This site poses a mixed chemical problem. The target, a DUF3795 domain-containing protein from Paenibacillaceae, presents a loop surface where a run of acidic residues lies beside exposed tyrosines and a proline, with a few basic residues at the edges. A binder must answer the negative charge, cover the aromatic patches, and avoid placing charges where they repel. Which side chains do this from an antibody's loops?

Every structure and outcome here is computed, not measured: each effect comes from comparing a structure prediction model's interface scores before and after the change. Residues are numbered sequentially along each chain.

Target: MIYNGFYVDKNGRANKCPRCLNEQINGGEYCKISGVTIVNKCTRTDYNGYPECEEIAEGNACYCTKCGEKTTFFKEGLLLLGS

Starting design: VH: QVQLVQSGAEVKKPGSSVKVSCKASGYSFTSSYYHWVRQAPGQGLEWIGYINTRSGTTEYNQKFKDKATITADESTNTAYMELSSLRSEDTAVYYCARGSKMFPYWGQGTLVTVSS VL: DIQMTQSPSTLSASVGDRVTITCSASSSDSPVHWYQQKPGKAPKLLIYTTSNLASGVPARFSGSGSGTEFTLTISSLQPDDFATYYCHQSTEGSSTFGQGTKVEVK

Backbone model:
């Protein structure tokens, strides 16, 4: 089974918006057009909401391989588990 | 509440070593990063390195790669940093901090004084 | 390697002033974090990921920036705000602080 995903570089950053395909990606972690994240990484936070894992994830990864928490792409609904 | 409590001040002679502890409480010790940061008298903050307590992986600032050794003991929820071959310019306050890319939790600091 | 340069190194200000501290970073893909430090105390996180206010930090503090240029702003300086401020940037396997900006009484 092949899962859909997005190209990301070594820092987990997409070269175009995963939702709207806009290629004008400036600095930052969110697409200025669609508001979705452009970096796939672990979303684990501590009880105060501060990021505590932030392991970089592959563009098709729904879960962090280090801690099992959902990735940013999966939380945004950009990735689908197989049907 | 996350608390980081460090070991007490140390006075050391040149050429010796010191091991500073950072005991964590109030949240899971594993699955986090524990950093060490130094501050020489009247100077700014200087990152030394970290340990990821889930994997045991460490990373060091190249400046400190041969000076500092960072370890952790999961059974006591304690991170450690050992400084070797101490010299007078190693006199500083050493902080531990918890966080991944940014540090919301800091220990109180440990003064290490190196003098003859 | 990340290099961080803060400006100014020292700033004299009065209560009520708008204070702006800038940080230039060598890496354009990473956000910047800001800390406050008072003498004899550990640093305290103020702003994380460029613009997010840390828990318990007064709303007069704000952060902004992108690319290689970042700012910390105190909209109306209070007596408790006289301190040294540090910017901070992390990449995978590397972390760097700016040299600090001391905000002192005019």
């Amino acid at each position: 089974m092949i899962y859909n995903g997005f190209y990301v570089d070594k820092n987990g950053r997409a070269n175009k918006c995963p939702r709207c395909l806009n290629e004008q990606i400036n600095g930052g972690e969110y697409c200025k057009i669609s508001g979705v994240t452009i970096v796939n990484k672990c979303t684990r936070t501590d009880y105060n909401g501060y990021p505590e894992c932030e392991e970089i994830a592959e563009g098709n990864a729904c879960y962090c391989t280090k801690c099992g928490e959902k990735t940013t792409f999966f939380k945004e609904g950009l990735l689908l588990l197989g049907s | 509440q996350v608390q980081l409590v460090q070991s007490g001040a140390e006075v050391k002679k040149p050429g010796s070593s010191v091991k500073v502890s950072c005991k964590a409480s109030g949240y899971s010790f594993t699955s986090s990063y524990y950093h060490w940061v130094r501050q020489a008298p009247g100077q700014g903050l200087e990152w030394i390195g970290y340990i990821n307590t889930r994997s045991g992986t460490t990373e060091y600032n190249q400046k400190f790669k041969d000076k500092a050794t960072i370890t952790a003991d999961e059974s006591t929820n304690t991170a450690y940093m050992e400084l070797s071959s101490l010299r007078s310019e190693d006199t500083a306050v050493y902080y531990c901090a918890r966080g991944s890319k940014m540090f919301p939790y800091w220990g109180q600091g440990t003064l290490v004084t190196v003098s003859s | 390697d990340i290099q961080m340069t803060q400006s100014p190194s020292t700033l004299s200000a009065s209560v009520g002033d708008r204070v702006t501290i800038t940080c230039s970073a060598s890496s354009s893909d990473s956000p910047v974090h800001w800390y406050q430090q008072k003498p004899g105390k550990a640093p305290k996180l103020l702003i994380y990921t460029t613009s997010n206010l840390a828990s318990g930090v007064p709303a007069r503090f704000s952060g902004s920036g992108s690319g290689t240029e970042f700012t910390l702003t105190i909209s109306s300086l209070q007596p408790d705000d006289f301190a040294t401020y540090y910017c901070h940037q992390s990449t995978e396997g590397s972390s760097t602080f700016g040299q600090g900006t001391k905000v002192e009484v005019k």

In the starting model, heavy-chain Arg98 forms a salt bridge with target Glu52, heavy-chain Tyr105 hydrogen-bonds to target Asp46 and Asn48, and several light-chain residues cover target Tyr50. This design is the first running best.

Step 1: heavy-chain Y27H and P104F

What happens when Tyr27 in CDR-H1 becomes histidine and Pro104 in CDR-H3 becomes phenylalanine?

Result: the pair is a far poorer predicted binder, and the running best stands. Tyr27 had rested against target Asp46 and Tyr47, and Pro104 against target Tyr50. Neither new side chain is placed with confidence, so the contacts cannot say which substitution does the harm.

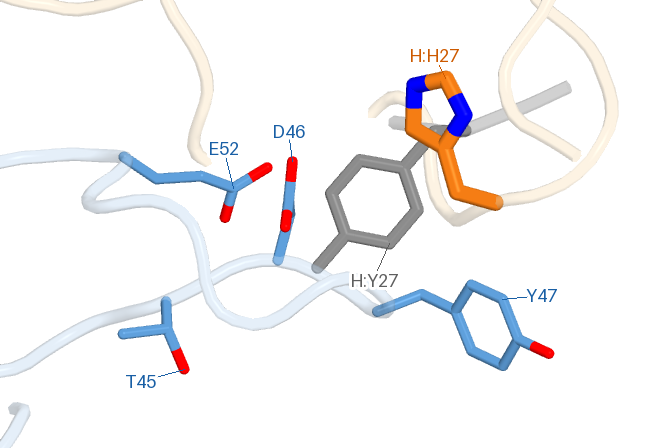
Heavy-chain Y27H near target Thr45, Asp46, Tyr47 and Glu52, with the old side chain gray, the new one orange and the target blue. In every panel, a dashed line is a polar contact in that particular model; only those that persist from model to model count as bonds in the text.

Step 2: heavy-chain Y27Q and light-chain D29E

Can Tyr27 give up its ring for glutamine while Asp29, in CDR-L1, grows by one carbon as glutamate?

Result: the modelled interaction is essentially unchanged, and the running best is kept. Gln27 still lies against target Asp46 and Tyr47, as the tyrosine did. Light-chain Asp29 had only a marginal contact with target Arg13, and Glu29 has no steady one. The ring at 27 is probably not essential.

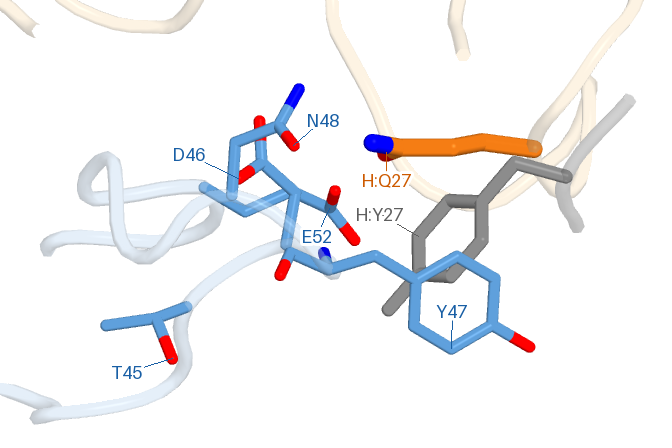
Heavy-chain Y27Q near target Asp46, Tyr47 and Glu52.

Step 3: heavy-chain Y33Q, S100Y and P104N

What if Tyr33 in CDR-H1 becomes glutamine while, in CDR-H3, Ser100 becomes tyrosine and Pro104 asparagine?

Result: predicted affinity decreases greatly, so the substitutions are dropped. The original Tyr33 hydrogen-bonds to target Glu55, Ser100 hydrogen-bonds to target Glu54, and Pro104 covers target Tyr50. None of the replacements has a trustworthy position, and the three effects cannot be separated.

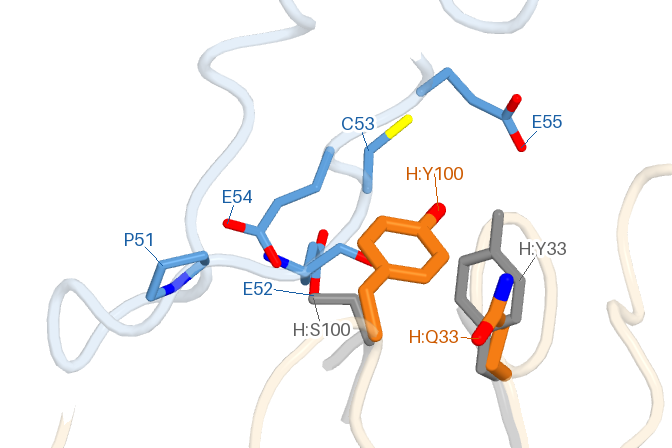
Heavy-chain S100Y and Y33Q, laid onto the earlier design's pose, near target Glu52, Glu54 and Glu55.

Step 4: heavy-chain Y27V

Does Tyr27 tolerate replacement by the smaller, aliphatic valine, with nothing else altered?

Result: the prediction barely moves, and the running best stays. Val27 loses steady contact with target Asp46 and Tyr47, while heavy-chain Ser31 gains a hydrogen bond to target Glu52. That new bond may offset the lost contact.

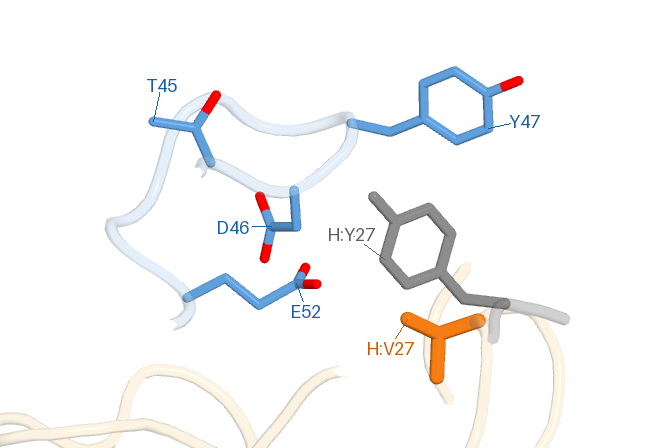
Heavy-chain Y27V near target Asp46, Tyr47 and Glu52.

Step 5: heavy-chain G26F, Y27V and P104V

What follows if Y27V is joined by phenylalanine at Gly26, its CDR-H1 neighbor, and valine at Pro104?

Result: this variant comes out behind in the prediction and is not carried forward. Gly26 had only grazed target Tyr47, and none of the new side chains is confidently placed. Since Y27V alone is neutral, the loss probably involves G26F, P104V or their combination.

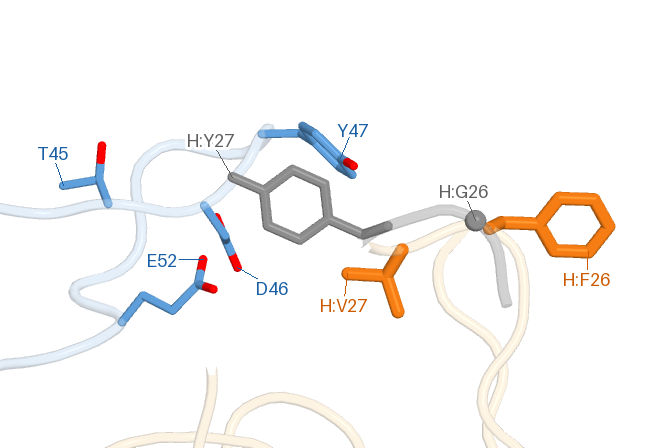
Heavy-chain Y27V and G26F near target Asp46, Tyr47 and Glu52.

Step 6: light-chain D29L

Does it matter if Asp29 in CDR-L1 trades its negative charge for leucine's greasy side chain?

Result: the modelled interaction holds level, with no change of running best. Both the aspartate and the leucine only brush target Arg13. In this pose the acid's charge is probably doing little work.

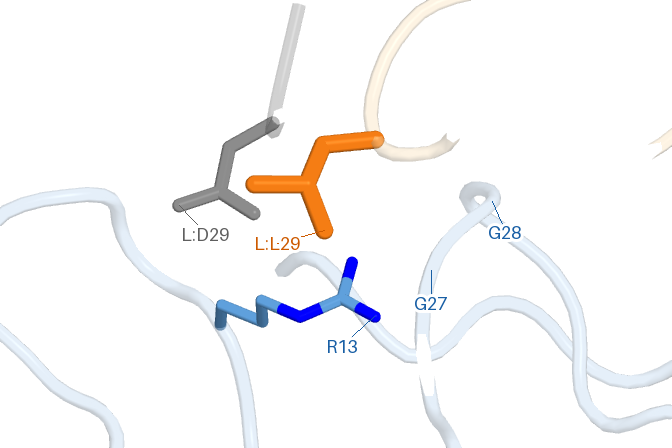
Light-chain D29L near target Arg13, Gly27 and Gly28.

Step 7: heavy-chain S100K

Ser100 in CDR-H3 faces an acidic stretch of the target. Is a lysine useful there?

Result: it is predicted to bind about as tightly as before, and the running best remains. Serine's contacts with target Glu52 and Glu54 give way to a salt bridge with target Glu55 and a hydrogen bond to the backbone of target Cys53. The new charge pairing probably just replaces what is lost.

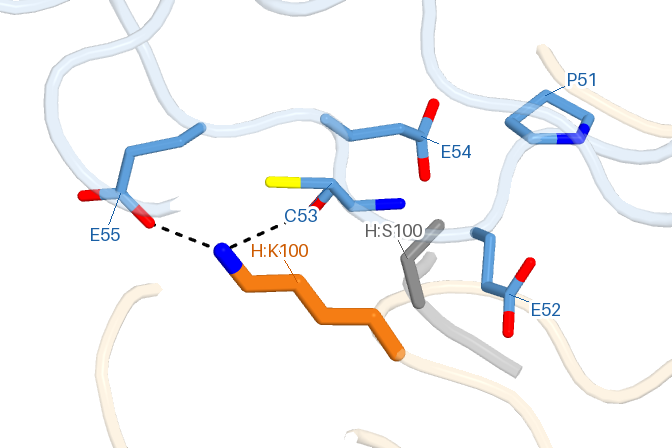
Heavy-chain S100K near target Cys53, Glu54 and Glu55.

Step 8: heavy-chain N52D

What does a negative charge do at position 52 of CDR-H2, in place of neutral asparagine?

Result: the variant is predicted to bind more tightly and becomes the running best. Asn52 had no steady target contact, whereas Asp52 forms a salt bridge with target Lys66. This opposite-charge pairing is the likely reason.

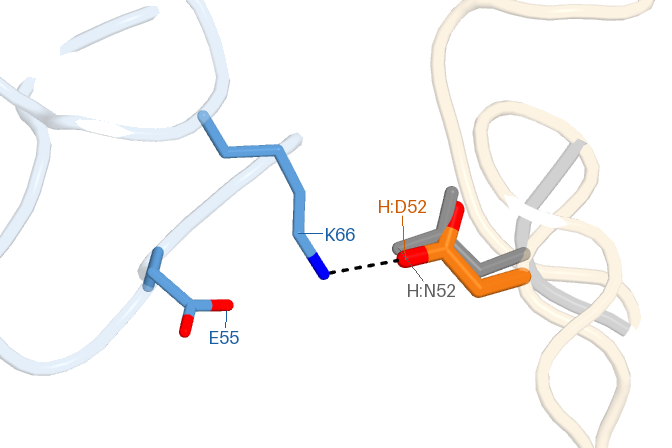
Heavy-chain N52D near target Lys66 and Glu55.

Step 9: heavy-chain S100P, light-chain N52K and S55N

With Asp52 in place, what if heavy-chain Ser100 becomes proline and, in CDR-L2, Asn52 becomes lysine and Ser55 asparagine?

Result: predicted affinity increases, and all three substitutions are carried forward. Pro100 loses serine's hydrogen bonds but still covers target Pro51 through Glu54. Light-chain Asn55 keeps its backbone hydrogen bond to target Tyr50 and adds a side-chain one to the backbone of target Asn48, a plausible contributor. Lys52 merely grazes target Tyr30. The credit cannot be divided.

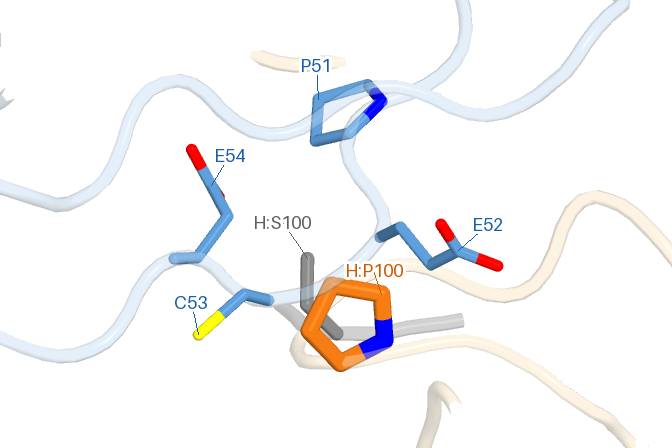
Heavy-chain S100P near target Pro51, Glu52, Cys53 and Glu54.

Step 10: heavy-chain R54D and P104Y

What if Arg54 in CDR-H2 reverses its charge to aspartate while Pro104 becomes tyrosine?

Result: the modelled interaction gets much weaker, and the running best is unchanged. Arg54 had rested against target Lys66 despite their like charges, and Asp54 scarcely reaches it. Tyr104 gains contacts with target Pro51, yet heavy-chain Ser31 and Ser32 lose their hydrogen bonds to target Glu52. Extra negative charge near this acidic surface may be costly, but the pair is not separated.

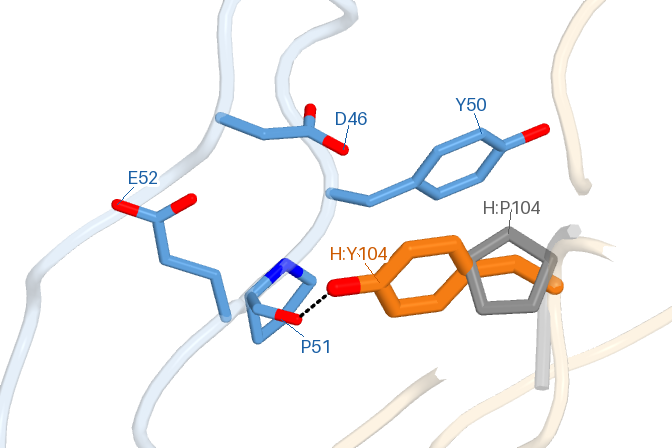
Heavy-chain P104Y near target Tyr50, Pro51 and Glu52.

Step 11: heavy-chain P104T and light-chain S30L

Can position 104 take a small, polar threonine while Ser30 in CDR-L1 becomes leucine?

Result: the pair comes out ahead in the prediction and is the new running best. Thr104 stays against target Tyr50, as proline did. Ser30 had no steady contact, while Leu30 rests against target Asn11. That added contact may help, though neither substitution can claim the gain alone.

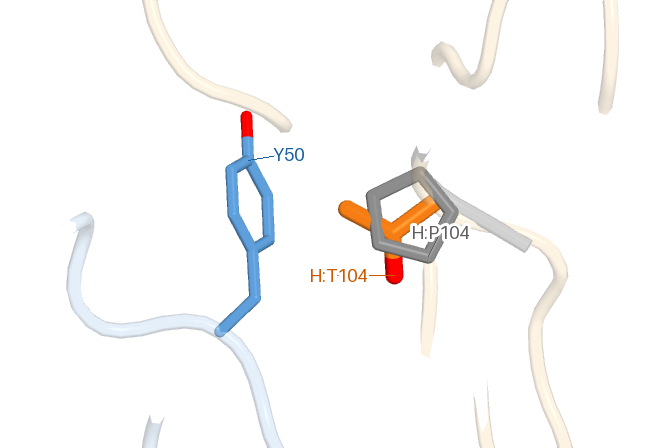
Heavy-chain P104T near target Tyr50.

Step 12: heavy-chain R54Y and light-chain S94L

Would an aromatic ring serve better than arginine at position 54, with Ser94 in CDR-L3 turned to leucine?

Result: this is a poorer predicted binder, so neither substitution is kept. Tyr54 still covers target Lys66 and even hydrogen-bonds to its backbone, while position 94 has no steady contact before or after. The contacts themselves do not explain the loss.

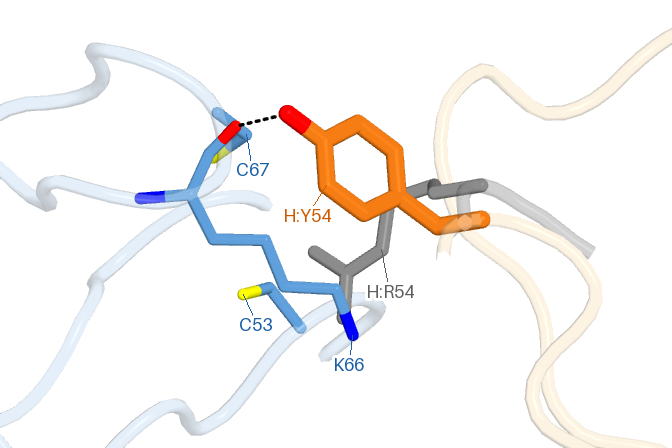
Heavy-chain R54Y near target Cys53, Lys66 and Cys67, from the variant that also carries S94L.

Step 13: heavy-chain S31G, S32K and R54Y

What if R54Y comes instead with glycine at Ser31 and lysine at Ser32, both in CDR-H1?

Result: the prediction comes out about even, and the running best is retained. Gly31 loses serine's hydrogen bond to target Glu52, but Lys32 forms a salt bridge with that same residue, where Ser32 only brushed it. Tyr54 still covers target Lys66. Lysine may restore the positive charge that arginine's removal takes away.

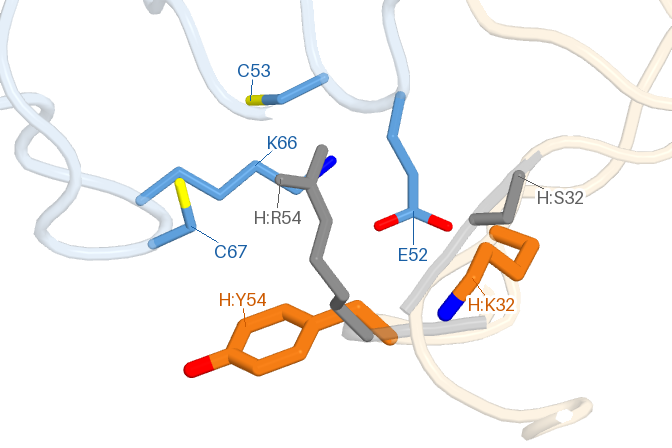
Heavy-chain R54Y and S32K near target Glu52, Cys53 and Lys66.

Step 14: heavy-chain R54Y

What does R54Y do by itself?

Result: predicted affinity decreases, and Arg54 stays. Tyr54 again covers target Lys66 and hydrogen-bonds to its backbone, while heavy-chain Met102 loses contact with target Glu54 and Tyr105 with Asp46. Losing a positive charge beside an acidic surface is one possible reason; the local contacts do not settle it.

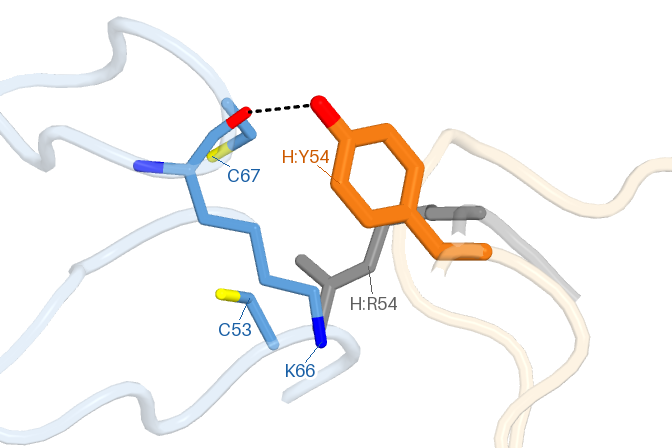
Heavy-chain R54Y alone, near target Cys53, Lys66 and Cys67.

Step 15: heavy-chain S32N and light-chain L30Y

Can Ser32 become asparagine while Leu30 becomes tyrosine, which is both aromatic and polar?

Result: the modelled interaction gets weaker, and the running best holds. Tyr30 keeps leucine's contact with target Asn11 and adds a hydrogen bond, but Asn32 has no steady contact. The salt bridge between heavy-chain Arg98 and target Glu52 also disappears, which may outweigh the gain. Which substitution is responsible remains open.

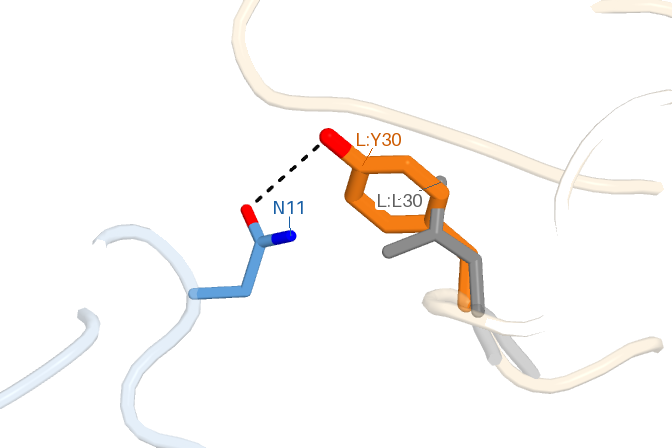
Light-chain L30Y near target Asn11.

Step 16: heavy-chain T104D, light-chain L30D and T91E

What if three acids enter together, at Thr104 in CDR-H3, Leu30 in CDR-L1 and Thr91 in CDR-L3?

Result: the variant falls far behind in the prediction and is set aside. Thr104 had covered target Tyr50 and Leu30 target Asn11, while Thr91 had no steady contact. No new side chain is reliably placed. Repulsion from the target's acidic residues is a reasonable suspicion, not a demonstrated cause.

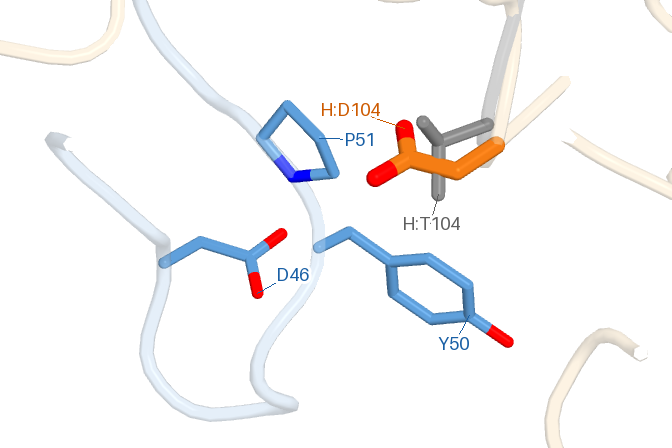
Heavy-chain T104D, laid onto the earlier design's pose, near target Asp46, Tyr50 and Pro51.

Final design: VH: QVQLVQSGAEVKKPGSSVKVSCKASGYSFTSSYYHWVRQAPGQGLEWIGYIDTRSGTTEYNQKFKDKATITADESTNTAYMELSSLRSEDTAVYYCARGPKMFTYWGQGTLVTVSS VL: DIQMTQSPSTLSASVGDRVTITCSASSSDLPVHWYQQKPGKAPKLLIYTTSKLANGVPARFSGSGSGTEFTLTISSLQPDDFATYYCHQSTEGSSTFGQGTKVEVK

The overall best is the design from step 11, a far better predicted binder than the start, with a moderately confident modelled interface.

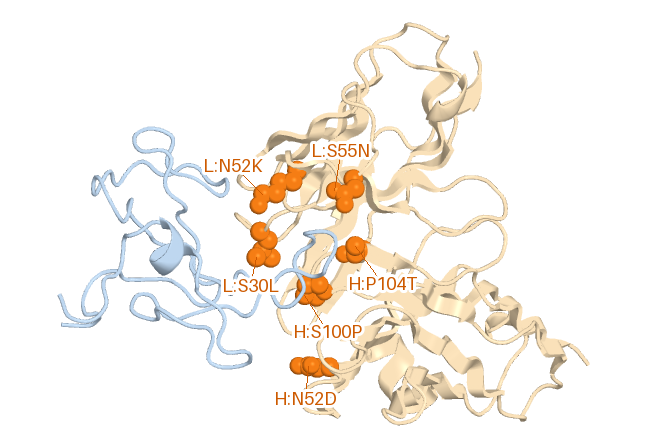
The whole final complex, with the target pale blue, the binder pale orange and the side chains that differ from the start shown as orange spheres.

What this target wants from a binder

The predictions favor charge matched residue by residue. Heavy-chain position 52 wants an acid to pair with target Lys66, the clearest lesson because N52D is tested alone. Heavy-chain position 54 favors arginine: tyrosine alone is worse, and aspartate falls in a much weaker pair. Heavy-chain Arg98 supplies a positive partner for target Glu52.

Around target Tyr50, heavy-chain position 104 seems to suit a small residue, proline or threonine. Phenylalanine, tyrosine, asparagine, valine and aspartate all appear in weaker variants, but always with other substitutions. Light-chain Asn55 adds polar contacts there, and light-chain Leu30 covers target Asn11; both arrive in favorable combinations, so their own shares are unknown.

Heavy-chain position 27 is tolerant, since valine alone and glutamine in a pair are neutral. Position 100 accepts lysine without gain and proline within a better combination. The predictions advise against adding acids near the target's acidic stretch unless a basic partner such as Lys66 is in reach, and against giving up Arg54.